The target is a Nudix hydrolase domain-containing protein from Candidatus Blackburnbacteria, possibly just one domain of it.

Target sequence: MAEQLITAATVYRKKKGAAEWLVFKSGPKEPGEFPKGPVRRGESSVGAILRILREEKGLTVEVKEETGRATFSSSKSGQKTTEKILYYLIESSEENNGLGTDKEPEEKWGQYAQISKILGSERERKMLSQARDLLKELLKVKKA

Starting minibinder, the first baseline: NIIEIVREEMRKKGFSEEDFQQFVREFGELLREMDQKGFSLRELEELIRIWHRSVLYQRKFLQ

The predicted pose of the binder on its target:
Amino acid sequence: MAEQLITAATVYRKKKGAAEWLVFKSGPKEPGEFPKGPVRRGESSVGAILRILREEKGLTVEVKEETGRATFSSSKSGQKTTEKILYYLIESSEENNGLGTDKEPEEKWGQYAQISKILGSERERKMLSQARDLLKELLKVKKA
Amino acid sequence: NIIEIVREEMRKKGFSEEDFQQFVREFGELLREMDQKGFSLRELEELIRIWHRSVLYQRKFLQ
Repeated sequence: MAEQLITAATVYRKKKGAAEWLVFKSGPKEPGEFPKGPVRRGESSVGAILRILREEKGLTVEVKEETGRATFSSSKSGQKTTEKILYYLIESSEENNGLGTDKEPEEKWGQYAQISKILGSERERKMLSQARDLLKELLKVKKA
Repeated sequence: NIIEIVREEMRKKGFSEEDFQQFVREFGELLREMDQKGFSLRELEELIRIWHRSVLYQRKFLQ
């Protein structure tokens, strides 16, 4: 069975006493997705997602914890592929709205409920819920 | 310098020289930025811990 490792992030920023979460949209009618990408050879998954966020999205970020893991298997042209997705909880600096090399897809920030509604998969909605709970524990703060 | 701080922190926690070199290979640019803007030892320790967990998982995943 062929396996692929994908790294991803549940990114938050602190905004006026509440956390805002990050997704990217390919268009106004497209669902939101968490930032993600493949892990290169010789690269750790946390190193990869930090590179993607810093270099491609222009964000100033700090990794806080592992949010969770997911597995997705597919079959294409008779070949099975298993994808493992590692999600990291990452804080983005409010002072930095970087000038990354990518101008698309469009960066969208919102509060938990707004972002939960626009995420395109139940897997990612579950991961957002886990990220919110983990952040609450880390900050010892009631729900934002 | 932040690289020597990383070396000492990793040595204290029992990391090999190979682990240290891999960590610096991955995070050299980030470490430079952290050094430039200021950082706490806690932030550095968290990065090392999470990185190590990532590497250990990936070794099990790819085997």

All structures and binding effects here are predicted by a model, and none is a laboratory measurement.

## Mutant 1

With p.Glu18Lys, p.Gln21Glu and p.Gln58Leu, the binder is far less likely to bind, by the model, and has no reliable pose. Its helix 2 residues Glu18 and Gln21 make no steady target contact, whereas Gln58, on helix 3, hydrogen-bonds to target Glu43 and Ser45. Leucine's side chain cannot, making it the main suspect.

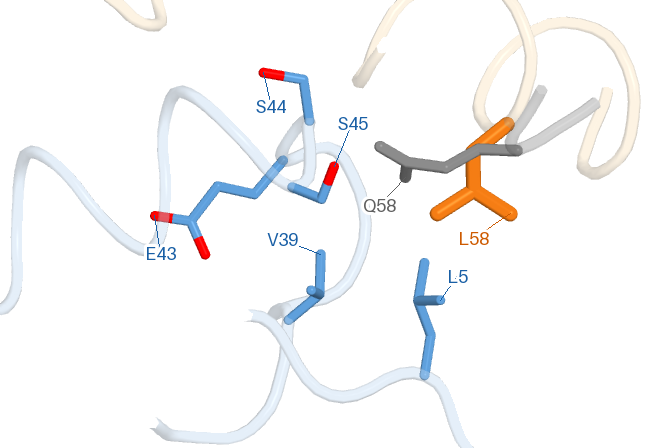
The p.Gln58Leu edit, overlaid on the baseline pose near target Glu43 and Ser45, with the old side chain gray, the new orange and target residues blue. Throughout, dashed lines are the polar contacts of just the one model drawn; the text follows the consensus of the predictions, so the two can differ.

## Mutant 2

The edits p.Arg49His, p.Ile50Met and p.Phe61Asn make binding much less likely in the model, leaving the pose uncertain. In the baseline's helix 3, Arg49 pairs with target Glu65, Ile50 packs against target Val46, Val63 and Tyr88, and Phe61 covers the target strand around Leu5. Any of these could matter.

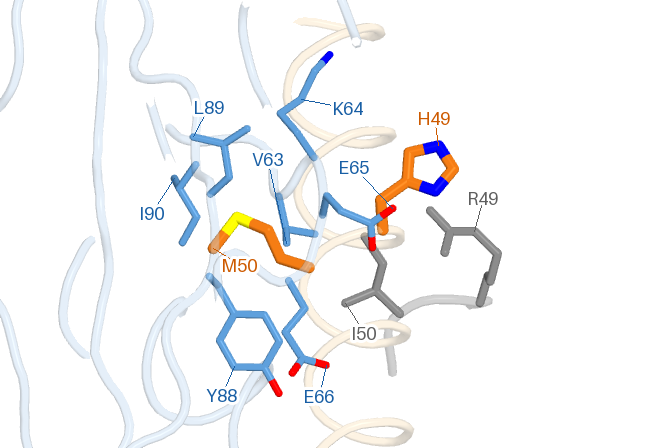
The p.Ile50Met and p.Arg49His edits, overlaid on the baseline pose near target Val63, Glu65 and Tyr88.

## Mutant 3

Given p.Leu47Ile and p.Ser54Tyr, the model rates binding far less likely and cannot settle on a pose. Binder Leu47 only grazes the target, but Ser54 hydrogen-bonds to target Ser45, where a tyrosine ring may not fit.

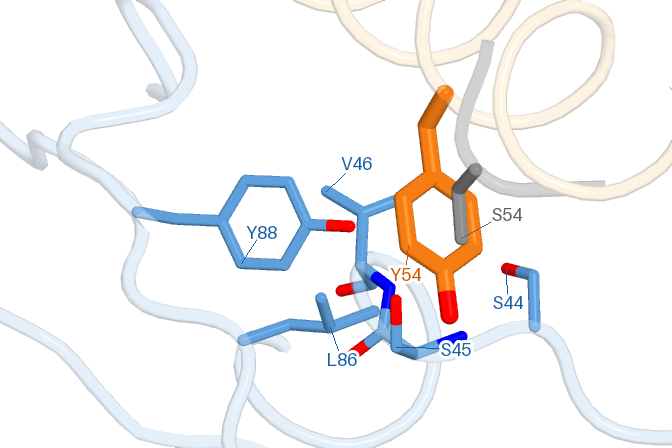
The p.Ser54Tyr edit, overlaid on the baseline pose near target Ser45, Val46 and Tyr88.

## Mutant 4

Combining p.Glu43Arg and p.Leu62Phe makes the design far more likely to bind, by the model. Binder position 43 trades a like-charge encounter with target Glu62 for a salt bridge. Binder Phe62 reaches target Leu5, where leucine had no steady contact. Both plausibly help, and this becomes the baseline.

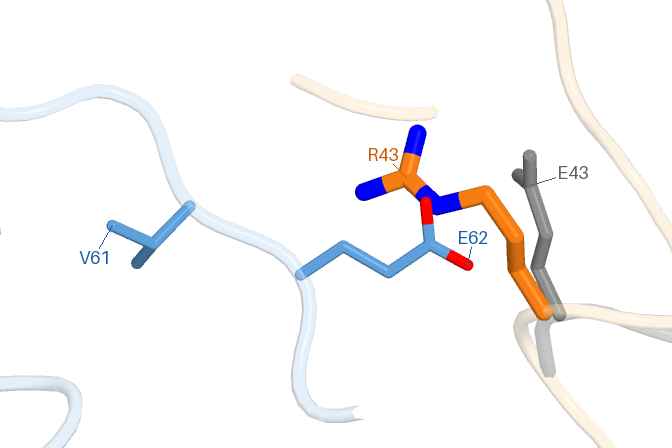
The p.Glu43Arg edit beside target Val61 and Glu62.

## Mutant 5

This mutant carries p.Phe27Tyr, p.Val55Thr and p.Gln58His, and is predicted to be much less likely to bind. Binder Tyr27 moves from target Gly47 to Val46, Leu50 and Val63, while position 55 still just brushes target Ser44. His58 leans into the target's Val39–Glu43 loop and loses glutamine's bond to the Ser45 backbone, a possible cause.

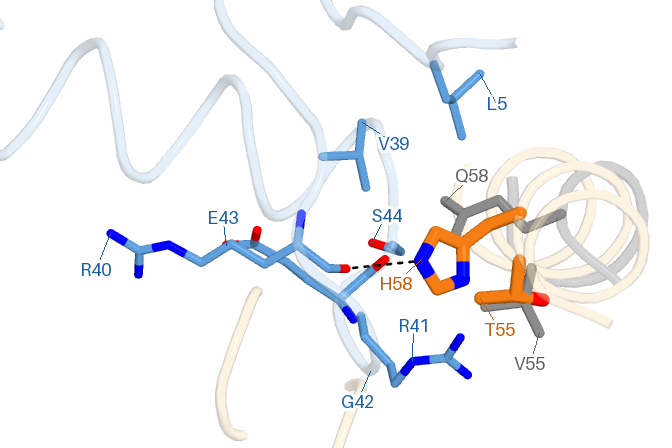
The p.Gln58His and p.Val55Thr edits along target Val39–Ser44.

## Mutant 6

After p.Phe27Tyr and p.Arg53Tyr, the modelled likelihood of binding is about unchanged, so the baseline stays. Binder Tyr27 again covers target Val46, Leu50 and Val63. Position 53 gives up salt bridges to target Glu65 and Glu66 but escapes the like charge of Arg69. Both edits seem tolerated, unless their effects cancel.

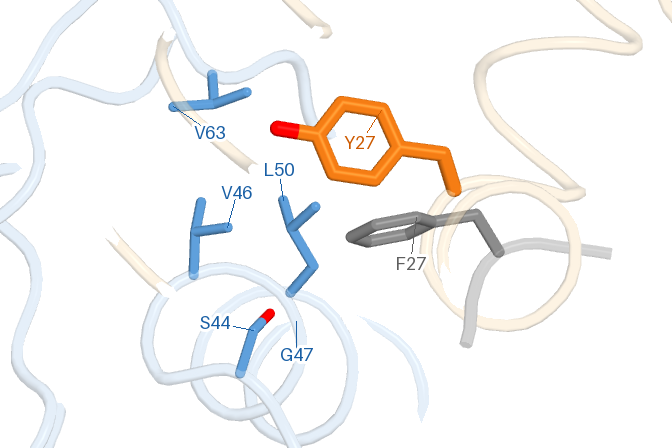
The p.Phe27Tyr edit near target Val46, Leu50 and Val63.

## Mutant 7

The model finds p.Leu47Ile, p.Ile50Val and p.Gln58Arg together far less likely to bind. Binder position 47 remains marginal, and the shorter Val50 no longer reaches target Val46, Val63 or Lys64. Arg58, like histidine, bonds to the target's Arg40 backbone and drops Ser45. Either loss could be responsible.

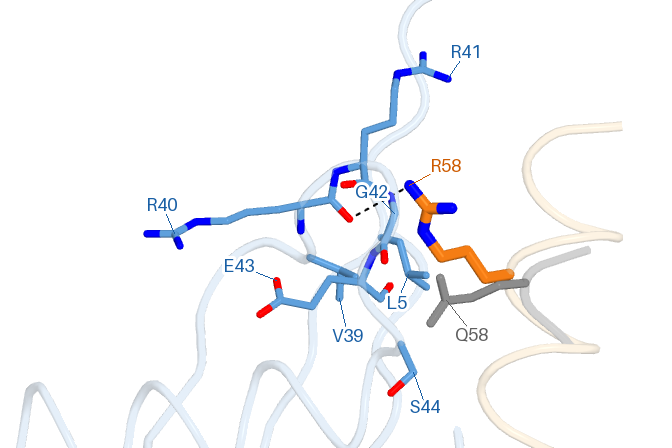
The p.Gln58Arg edit along target Val39–Ser44.

## Mutant 8

With p.Leu47Tyr and p.Trp51Phe, binding is more likely, by the model. Where leucine hardly touched, binder Tyr47 packs against target Glu62 and Val63 and hydrogen-bonds to Glu62, a good use of a ring with a polar tip. Binder position 51 shifts from target Val46 to Ser44. The pair is carried forward as the baseline.

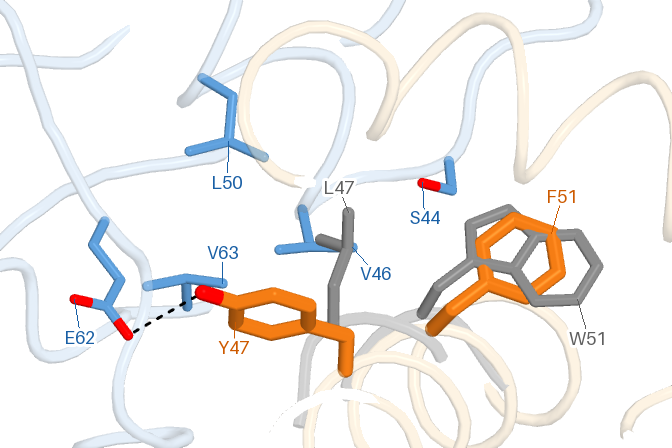
The p.Leu47Tyr and p.Trp51Phe edits near target Ser44, Val46, Glu62 and Val63.

## Mutant 9

Adding p.Glu33Arg, p.Glu46Asn and p.Gln58Ser yields a design the model considers more likely to bind. Two binder positions without steady contacts engage: Arg33 rests on target Thr60, and Asn46 bonds to the target's Lys64 backbone. Ser58 gives up target Leu5 and Glu43 but keeps the Ser45 backbone bond. All three enter the baseline, their individual contributions unresolved.

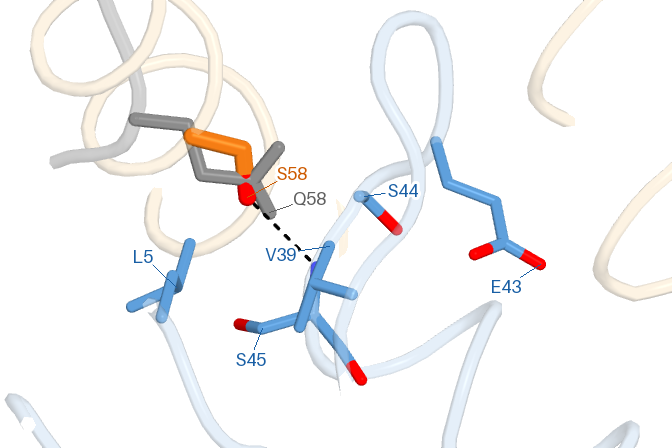
The p.Gln58Ser edit near target Leu5, Glu43 and Ser45.

## Mutant 10

Binding becomes far less likely in the model with p.Phe27Leu, p.Glu29Thr and p.Tyr47Lys. Binder Leu27 loses phenylalanine's hold on target Val46, Leu50 and Val63. Thr29 packs against target Arg54, and Lys47 forms a salt bridge with target Glu62 but stops packing against Val63. The new polar contacts apparently cannot replace the aromatic packing.

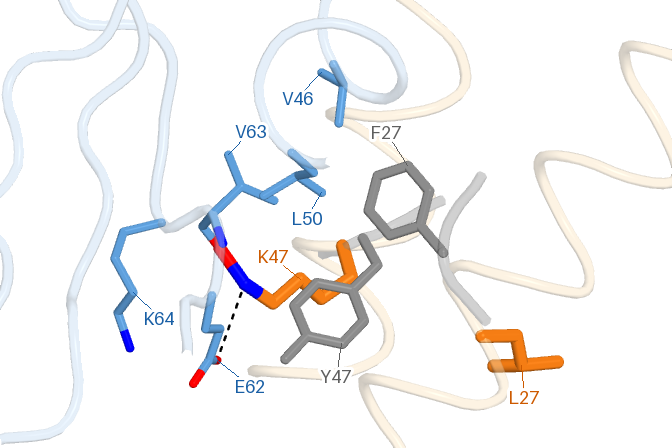
The p.Tyr47Lys and p.Phe27Leu edits near target Val46, Leu50, Glu62 and Val63.

## Mutant 11

The pair p.Glu29Phe and p.Phe51Trp is about as likely to bind as the baseline, by the model, and is not kept. Binder Phe29 lies against target Arg54 and Thr60, which adds to glutamate's glancing contact, while Trp51 swaps target Ser44 for Val46. The extra packing brings no evident gain.

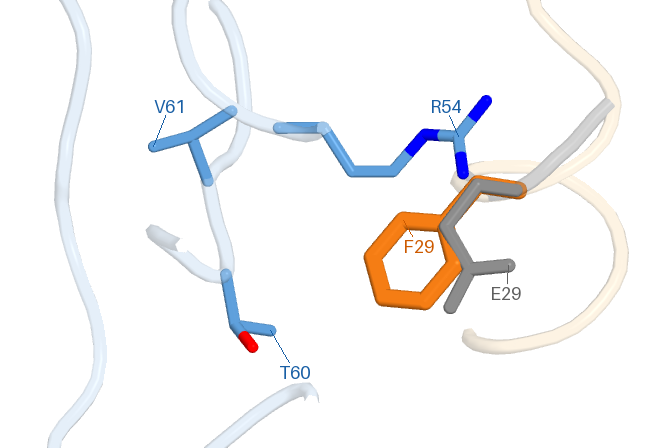
The p.Glu29Phe edit near target Arg54 and Thr60.

## Mutant 12

With p.Glu45Gln, p.Ser54Ala and p.Val55Leu, the predicted chance of binding hardly moves, and the baseline stands. Binder position 45 stays out of contact, and Leu55 loosens from target Ser44. Ala54 loses serine's bonds to target Ser45, Val46 and Tyr88 but still packs against Val46. Together with mutant 3, this suggests smallness matters more here than a hydroxyl.

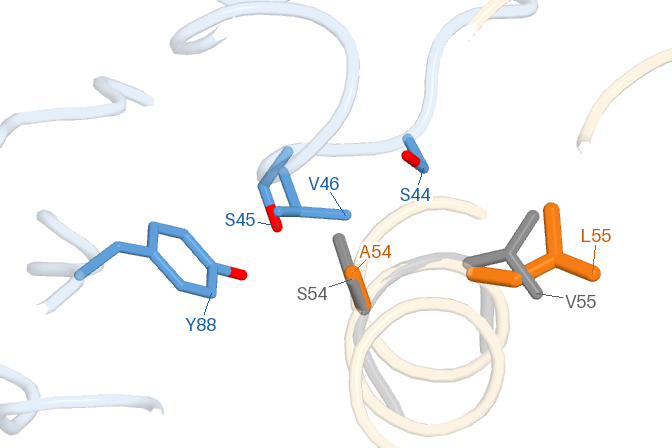
The p.Ser54Ala and p.Val55Leu edits near target Ser44–Val46 and Tyr88.

## Mutant 13

A mutant with p.Tyr47Asn, p.Ile50Trp and p.Phe51Gln is much less likely to bind, by the model, which finds no dependable pose. The binder loses rings that lay against target Glu62, Val63 and Ser44. Tryptophan may also crowd isoleucine's place among target Val46, Val63 and Tyr88.

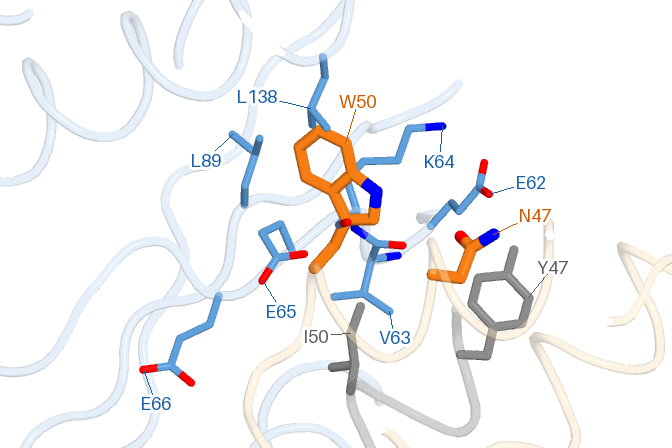
The p.Ile50Trp and p.Tyr47Asn edits, overlaid on the baseline pose along target Glu62–Glu66.

## Mutant 14

The edits p.Phe51Trp and p.Val55Phe leave binding about equally likely in the model, and neither is retained. Binder Trp51 only skims target Ser44 and Val46, while Phe55 packs against Ser44 as valine did. This edge seems to accept bulk without rewarding it.

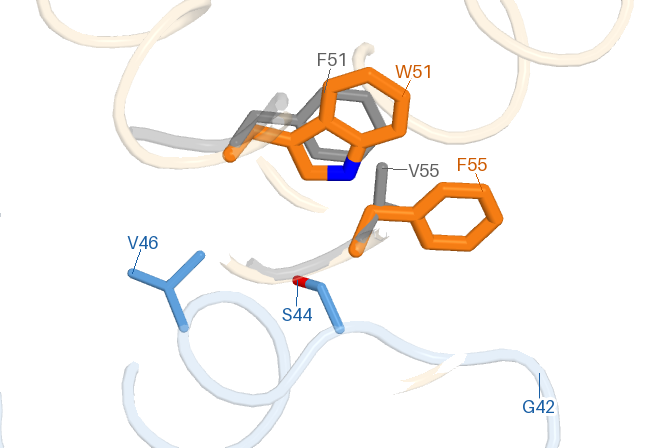
The p.Val55Phe and p.Phe51Trp edits near target Gly42, Ser44 and Val46.

## Mutant 15

For p.Glu26Tyr with p.Phe27Met, the model says binding is far less likely. Binder Tyr26 gains contacts with target Glu43 and Arg54 but forfeits glutamate's hydrogen bonds to Ser44. Met27 keeps only target Leu50 from phenylalanine's hydrophobic patch. Either change could weaken helix 2's modelled grip.

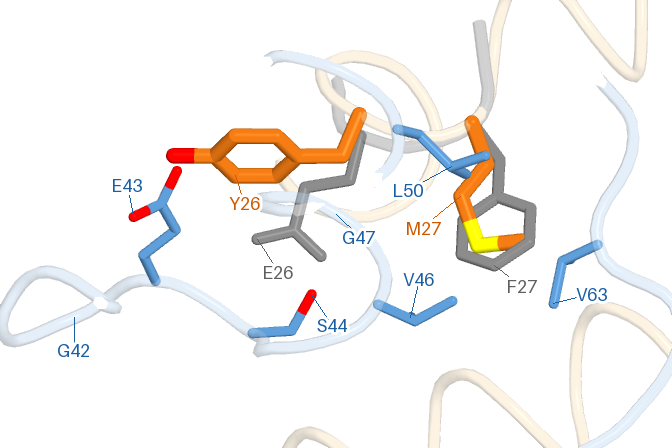
The p.Glu26Tyr and p.Phe27Met edits near target Ser44, Val46, Leu50 and Val63.

## Mutant 16

Predicted binding is neither more nor less likely with p.Met34Leu and p.Phe51Trp, so the baseline holds. Binder position 34 has no steady contact either way, and Trp51 again touches target Ser44 and Val46 lightly. The recurring tolerance of tryptophan hints that Tyr47 drove mutant 8's gain.

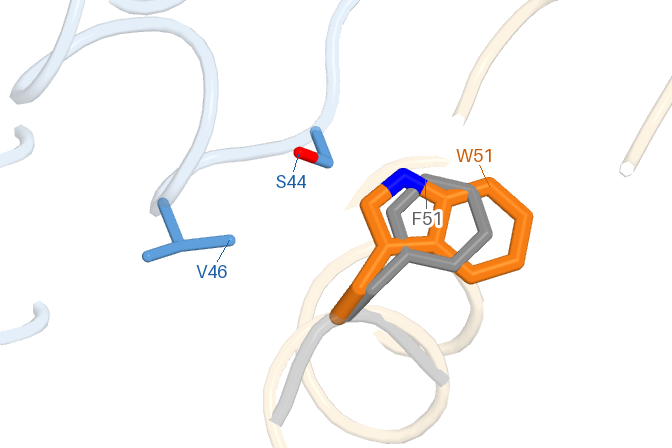
The p.Phe51Trp edit beside target Ser44 and Val46.

## Mutant 17

With p.Gln22Leu, p.Ser58Asn and p.Phe62Trp, the design is roughly as likely to bind, by the model, and is set aside. Binder Leu22 loses a bond to the target's Gly42 backbone, and Trp62 keeps only Arg41 of the target's Val39–Arg41 stretch. Asn58 packs against target Leu5 and bonds to Glu43 and Ser45, perhaps compensating.

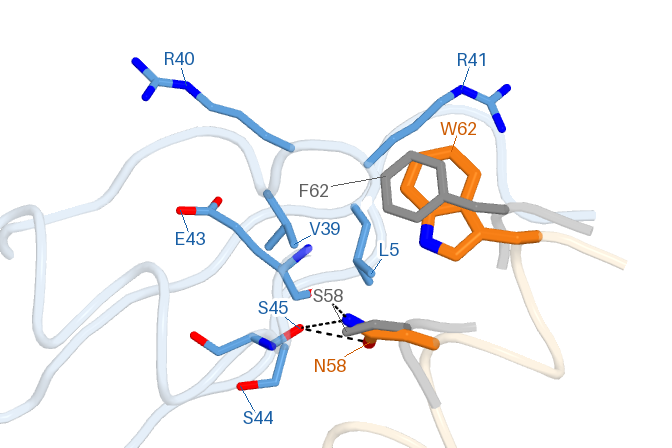
The p.Ser58Asn and p.Phe62Trp edits near target Leu5, Val39–Arg41 and Ser45.

## Mutant 18

Pairing p.Phe27Leu with p.Ser58Asn makes binding much less likely, by the model, and no pose is trustworthy. Binder Asn58 was tolerated in mutant 17, whereas Leu27 also appeared in mutant 10. Suspicion therefore falls on losing the ring over target Val46, Leu50 and Val63.

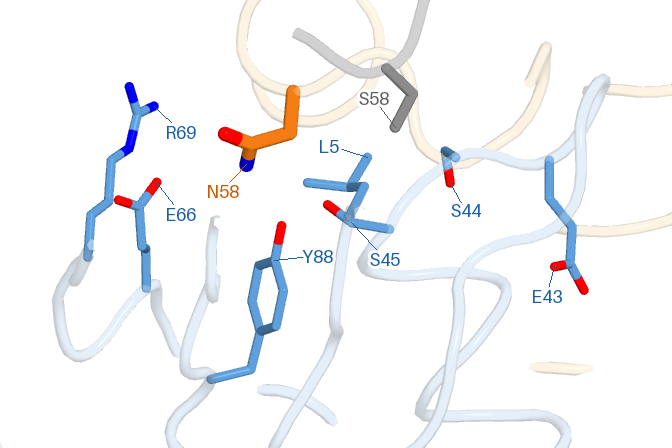
The p.Ser58Asn edit, overlaid on the baseline pose near target Leu5 and Glu43–Ser45.

## Mutant 19

The model sees little difference in the likelihood of binding after p.Glu29Ile and p.Arg53Lys, and the baseline remains. Binder Ile29 packs against target Arg54. Lys53 keeps the salt bridge to target Glu66, drops that to Glu65 and still sits near Arg69. Both positions appear permissive.

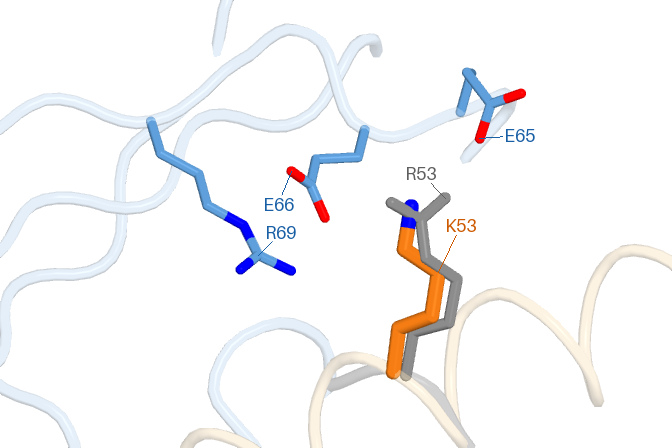
The p.Arg53Lys edit near target Glu65, Glu66 and Arg69.

## What the target favors

The best design is mutant 9, far more likely than the start to bind, by the model, and with a confidently predicted interface. It carries p.Glu33Arg, p.Glu43Arg, p.Glu46Asn, p.Leu47Tyr, p.Trp51Phe, p.Gln58Ser and p.Leu62Phe.

Final sequence: NIIEIVREEMRKKGFSEEDFQQFVREFGELLRRMDQKGFSLRRLENYIRIFHRSVLYSRKFFQ

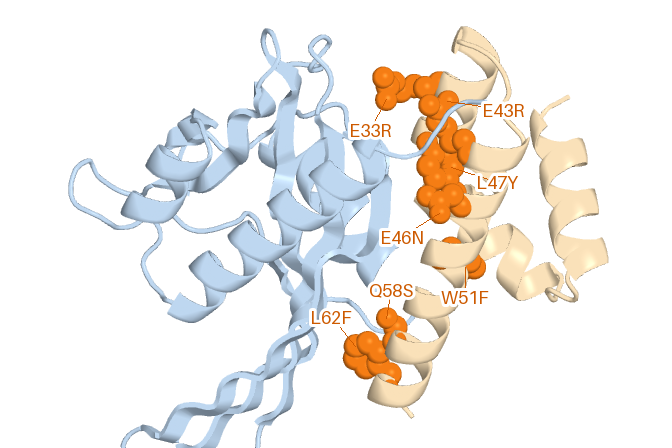
The final complex, with the target pale blue, the binder pale orange and side chains that differ from the start as orange spheres.

Since the edits came in groups, these preferences are inferences. The predictions favor covering the target's Val46, Leu50, Val63 and Tyr88 patch with an aromatic ring at binder 27 and isoleucine at 50. Target Glu62 suits a positive charge at binder 43 and tyrosine at 47.

Around target Ser44 and Ser45, they favor glutamate at binder 26, a small residue at 54 and a hydrogen-bonding one, such as serine or asparagine, at 58. Binder 51 takes phenylalanine or tryptophan, as does 62 against the target's loop at Arg41. Binder positions 29, 53 and 55 allow more variety.

The predictions argue against an acid facing target Glu62, losing the rings at binder 27 or 47, replacing Ile50, bulk at 54, and leucine, histidine or arginine at 58.